User: A tyrosine stands out in this site on a LuxR family transcriptional regulator from an unclassified Streptomyces. How does a minibinder meet it?

Target sequence: MRREPSASTSGRLRGPLGIHDLTPRERQVLLLLGQAATNREISHSLGIAERTVKSHLTSVMGKLDVTTRTEAAIFSYVHHAALVHEEPDAAAS

Starting binder: QKEELAKQAIKIILVQLKEEDDEDEEIKALISALRLIEEQFRENGLDEVFEKVKKEILERLKKKKQ

In silico complex, binder last:
């Protein structure tokens, strides 16, 4: 397999925009982090153990290439806030 | 709108810093988070929001640390 997407999608697997490469569960954890959720709150919201939340968090941090949960949370929030806020000089809007 | 964005970012930072596994990680997490917010907010035209976040985070941490 030539994996054309992997060669042309290197930006999707790097840095903050790597959130598109997260599993569905990892994305749910990341989104809740960006809403100021604690591990306990994430555990309750998703119906999973806190240790499972920590495991997902470790994977998320690795995929986003950050070293702290706080960085991951900020990436989640900034990315979401920027899209919701609509930059004036965005493509069409 | 920008005031609310800044307030939410501040809340996220303060909550997640307390959730870091290690007390030593709190300082490193703060520095890294502010650097990241600066870069991300600048790329999205939110420089003014970043300055508000930085200022308020530092003020609140001074109150908590002392």
């Amino acid at each position: 397999m030539r994996r054309e997407p992997s060669a042309s999608t290197s930006g999707r697997l790097r840095g903050p925009l790597g959130i598109h490469d997260l599993t569905p569960r990892e994305r749910q954890v990341l989104l809740l982090l960006g809403q100021a959720a604690t591990n306990r709150e994430i555990s309750h919201s998703l119906g999973i153990a806190e240790r499972t939340v920590k495991s997902h968090l470790t994977s998320v941090m690795g995929k986003l290439d950050v070293t702290t949960r706080t960085e991951a949370a900020i990436f989640s929030y900034v990315h979401h806030a920027a899209l919701v806020h609509e930059e004036p000089d965005a493509a069409a809007s | 709108q920008k005031e609310e964005l800044a307030k939410q970012a501040i809340k996220i930072i303060l909550v997640q810093l307390k959730e870091e596994d290690d007390e030593d990680e709190e300082i490193k997490a703060l520095i890294s988070a502010l650097r990241l917010i600066e870069e991300q907010f600048r790329e999205n035209g939110l420089d003014e929001v970043f300055e508000k976040v930085k200022k308020e985070i530092l003020e609140r941490l001074k109150k908590k640390k002392q």

Model: The binder's first helix lies against that residue, Tyr77, and its second runs past the target's Glu71, Ile74, Phe75 and Val78. Binder Gln16 and Glu20 hydrogen-bond to target Arg69 and Thr70. All structures and outcomes here are computed, with none measured in a lab.

User: Call the best binder so far the parent sequence. Does its E20N, L36F mutant bind less or more avidly?

Model: Far less avidly, by prediction. Binder Glu20 hydrogen-bonds to Thr70 and the backbone of Arg69 and Thr70, whereas the shorter, neutral Asn20 holds no steady contact. Phe36 keeps Leu36's contacts with target Glu71 and Phe75 and adds Val66. The lost hydrogen bonds are the likelier cause.

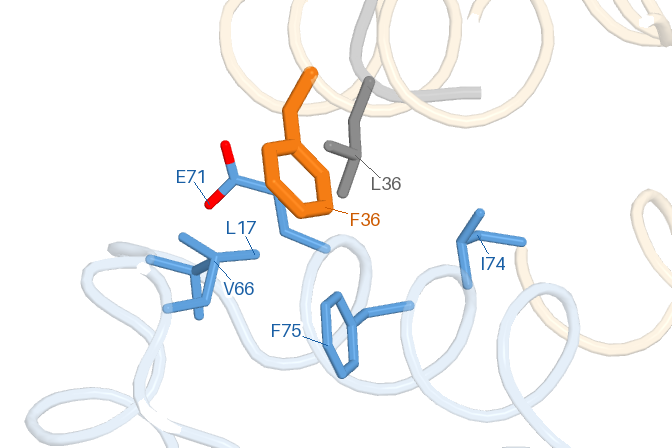
L36F near target Val66, Glu71 and Phe75, with the old side chain gray, the new one orange and target residues blue. Here and below, any dashes link polar atoms that lie close in one sampled model; a bond that most other predictions lack is treated as absent in the text.

User: Can I order I37V with L46F without losing binding?

Model: No, predicted binding drops. In the second helix, Val37 still touches target Ile74, though the smaller side chain may cover it less well. Position 46, in the third helix, stays off the target, so any effect there would be indirect.

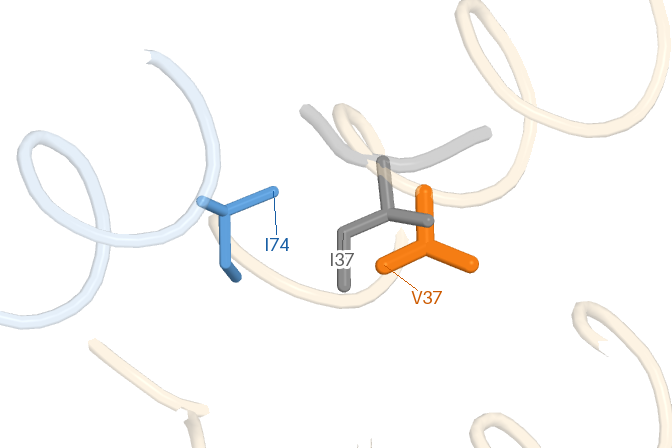
I37V beside target Ile74.

User: If built, would the I12L, I13M mutant beat the parent sequence?

Model: Probably not; it is predicted to fall far short, with no reliable placement on the target. Binder Ile12 nestles among target Gly34, Ala36, Ala73, Ile74 and Tyr77, and Ile13 meets Ile74. Both replacements remain hydrophobic, suggesting that shape matters here.

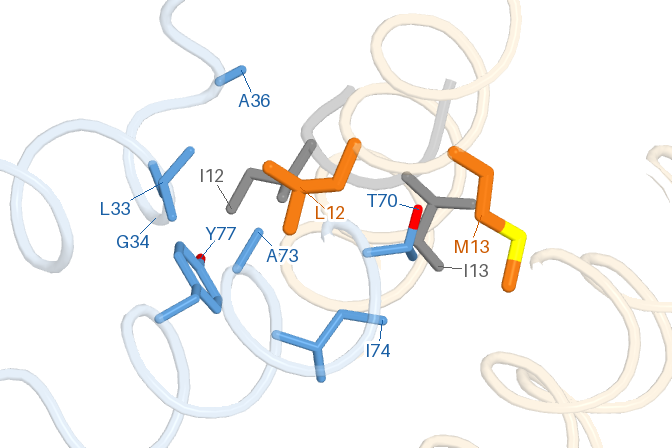
I12L and I13M near target Ala36, Ile74 and Tyr77.

User: Is E43D with N44Q a weaker or stronger binder?

Model: Much weaker, in the prediction, and its position on the target becomes uncertain. Neither original residue, late in the second helix, steadily touches the target, so contacts don't explain this.

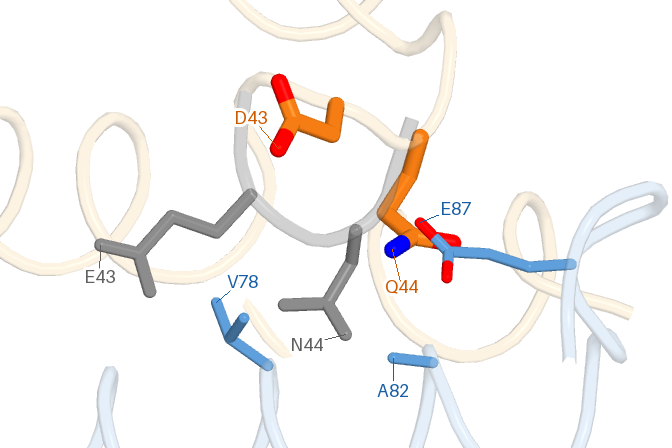
E43D and N44Q, overlaid on the parent sequence's pose, near target Val78, Ala82 and Glu87.

User: Is A29G with Q40D safe to order?

Model: Yes, binding is expected to improve, and this becomes the parent sequence. Ala29 rests on target Thr68, while Gly29 only grazes Thr68, Thr70 and Glu71. Asp40 retains Gln40's contact with Val78. Binder Ala33 now reaches target Ile74, so the smaller residues may let the second helix settle closer.

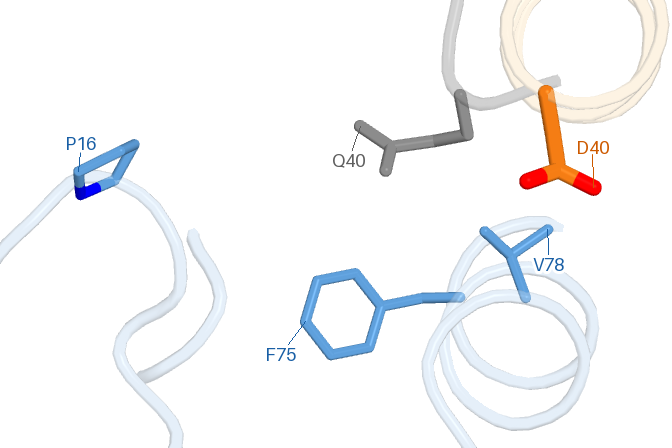
Q40D near target Phe75 and Val78.

User: Would Q8E with V15A outdo the new parent sequence?

Model: Probably not; modelled binding is far poorer, with no dependable pose. On the first helix, Gln8 lies against target Tyr77 and Val15 against Ala36. Either the added charge or the reduced hydrophobic cover could be responsible.

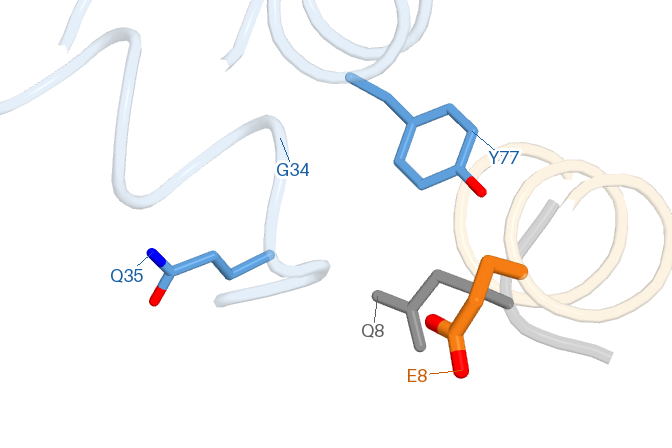
Q8E near target Gly34, Gln35 and Tyr77.

User: Does E19H with I37W bind less or more avidly?

Model: Far less avidly, the prediction says, and no convincing complex emerges. Binder Glu19 lies against target Thr38 and Arg69, and Ile37 against Ile74. Tryptophan may be too bulky there, though histidine could share the blame.

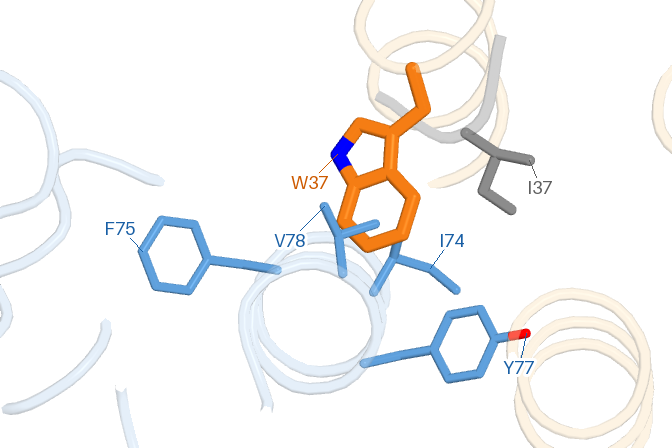
I37W, overlaid on the parent sequence's pose, near target Ile74, Phe75, Tyr77 and Val78.

User: Can I order E19Q with S32R without weakening binding?

Model: Yes, predicted binding improves, and both mutations join the parent sequence. Gln19 keeps the contacts with target Thr38 and Arg69. Ser32 simply touches target Glu71, whereas the long, positive Arg32 forms a salt bridge with it. That plausibly drives the gain, although neither mutation appears alone.

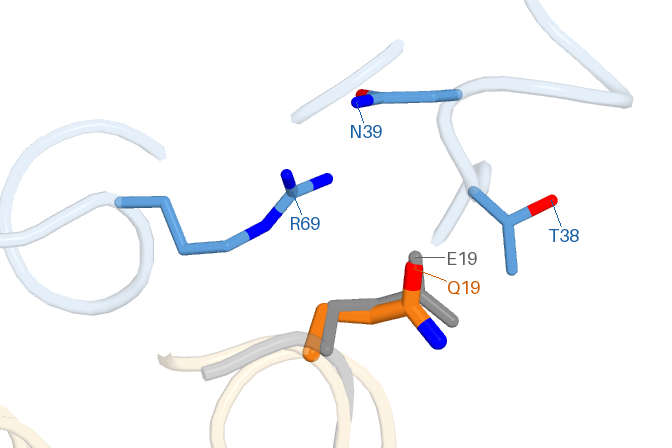
E19Q near target Thr38, Asn39 and Arg69.

User: Would an E25M, E48D mutant beat that?

Model: Most likely, yes; it is predicted to bind better and becomes the parent sequence. Like Glu25, Met25 only brushes target Thr67 and Thr68, and position 48 stays off the target. The contacts leave this gain unexplained.

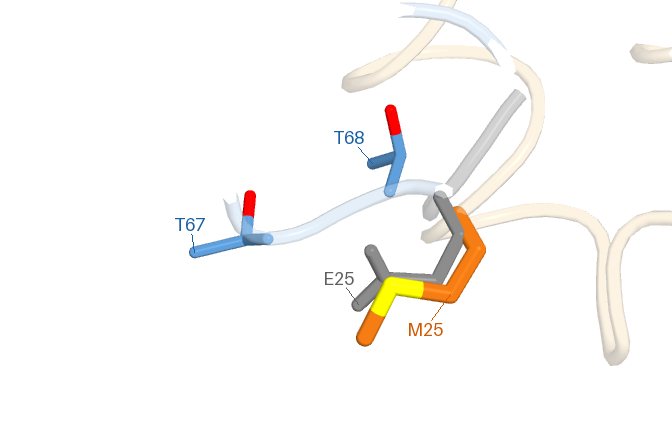
E25M near target Thr67 and Thr68.

User: Does E20D with L36M hold on less or more tightly?

Model: Less tightly, as modelled. Asp20, in the binder's loop, loses Glu20's hydrogen bonds to target Arg69 and Thr70. Met36 keeps contact with Ile74 and Phe75 and adds Glu71. Aspartate preserves the charge yet loses those bonds as asparagine does, suggesting that glutamate's reach matters.

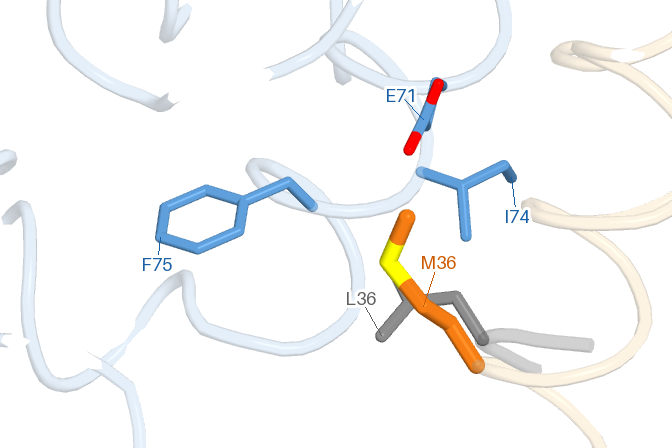
L36M beside target Glu71, Ile74 and Phe75.

User: Could I order Q1S with I37L and keep the binding?

Model: Yes, binding is predicted to improve, making this the parent sequence. Position 1 has no steady contact either way. Leu37 retains target Ile74 and adds Tyr77, while binder Arg32 gains a hydrogen bond to Thr67. Leucine may fit where valine seems too short and tryptophan too large.

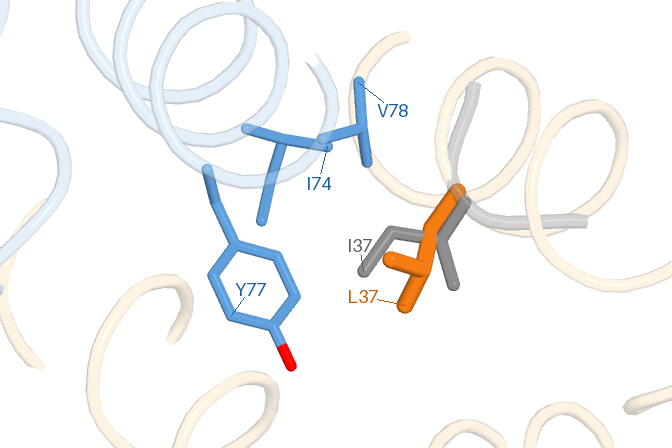
I37L near target Ile74, Tyr77 and Val78.

User: If made, would I57V with E59K come out ahead?

Model: Probably not; the prediction has them about even, so the parent sequence stays. Both positions lie in the third helix, without steady target contact before or after.

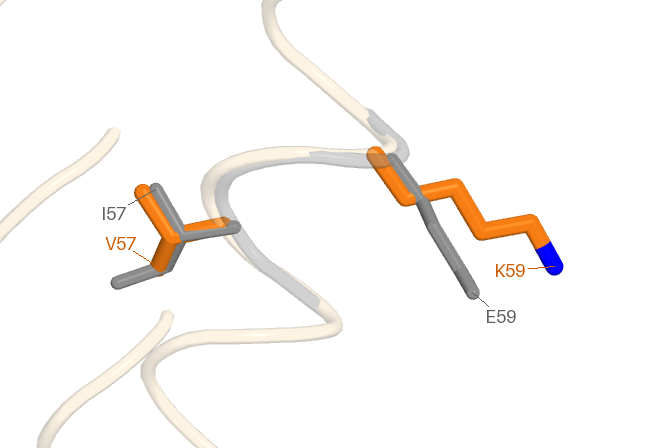
I57V and E59K, with no target residue close enough to draw.

User: Is the A9V, Q16M mutant less or more avid?

Model: Less avid, by prediction. Val9 touches target Tyr77 as Ala9 does. Binder Gln16 hydrogen-bonds to Arg69 and the backbone of Leu33 and Ala37. Met16 occupies much the same space but lacks the amide for those bonds, which probably accounts for the drop.

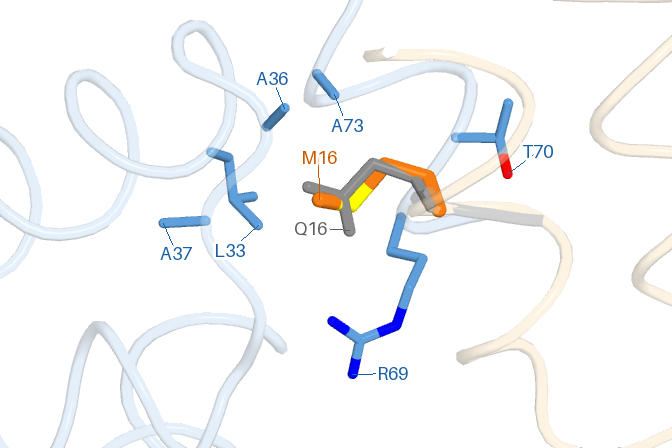
Q16M among target Leu33, Ala37, Arg69 and Thr70.

User: Can I order Q8R with E43R without a loss?

Model: Yes, predicted binding holds about steady, though neither mutation is kept. Arg8 lies against target Tyr77 as Gln8 does, and position 43 still makes no lasting contact. Glutamine thus seems replaceable at position 8.

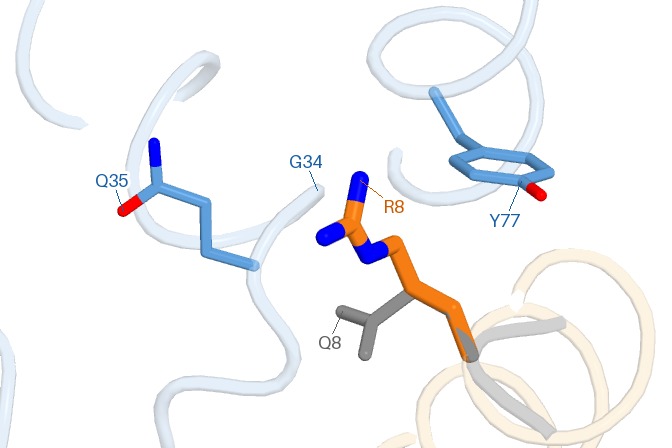
Q8R near target Gly34, Gln35 and Tyr77.

User: Would E39A with K54E beat the parent sequence?

Model: Probably not; they are modelled as roughly level, and nothing carries forward. These positions, in the second and third helices, lack steady target contact in either form.

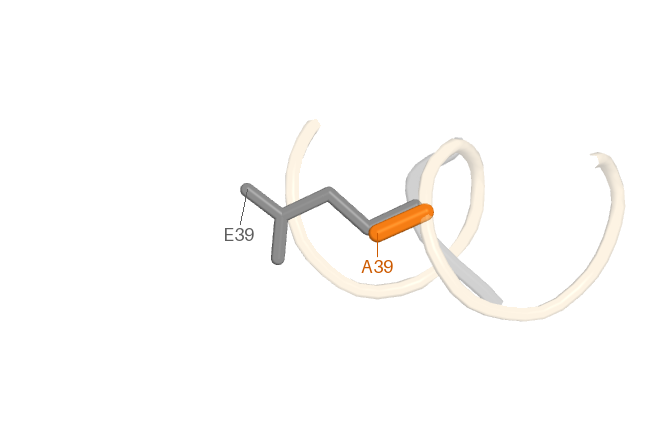
E39A, with no target residue near enough to show.

User: Does K2E with I31S bind less or more avidly?

Model: About equally, in the prediction, so the parent sequence stands. Neither position engages the target, which may be why a charge reversal and a lost hydrophobic side chain are tolerated.

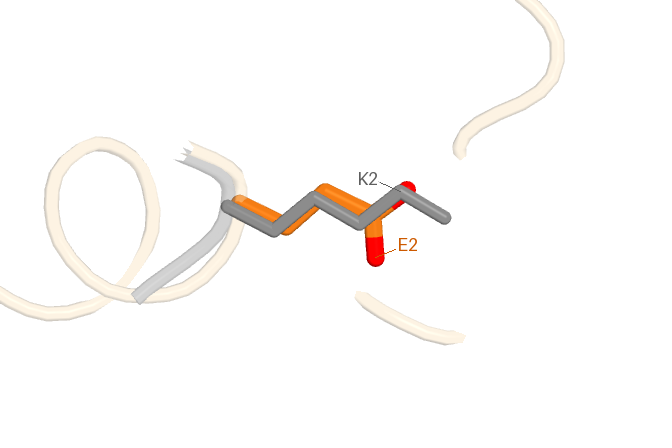
K2E, with no target residue in drawing range.

User: Which design is best overall?

Model: The one carrying Q1S, E19Q, E25M, A29G, S32R, I37L, Q40D and E48D. It is predicted to bind far better than the start, with a confidently modelled interface.

Final binder: SKEELAKQAIKIILVQLKQEDDEDMEIKGLIRALRLLEEDFRENGLDDVFEKVKKEILERLKKKKQ

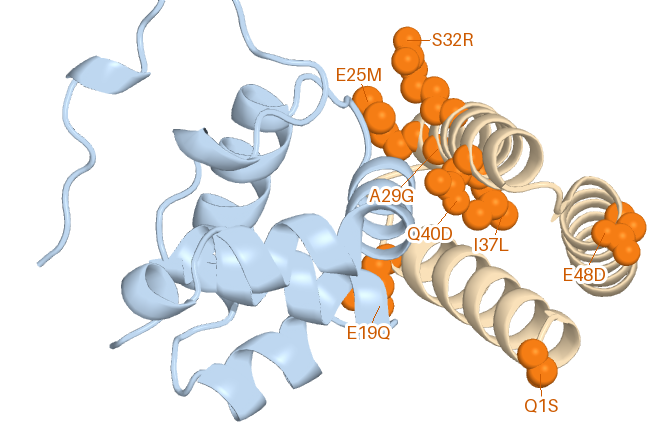
The final complex, with the target pale blue, the binder pale orange and side chains that differ from the start as orange spheres.

User: What does this target want from a binder?

Model: The predictions favor hydrophobic cover over the target's Ala36, Ile74, Phe75 and Tyr77, supplied by binder Ile12, Ile13, Val15, Leu36 and Leu37. Beside that patch, they favor Gln16's amide and Glu20's long acidic side chain for hydrogen bonds around target Arg69 and Thr70, and Arg32 opposite target Glu71. Gly29 with Asp40 also suits the site.

They disfavor shortening position 20, removing the amide at 16, reshaping the isoleucine pair, and putting valine or tryptophan at 37. Q8E with V15A also fares poorly. Because the mutations come in pairs, each single-residue preference is an inference. Positions off the interface are often tolerant, but E43D with N44Q shows that they too can cost predicted binding.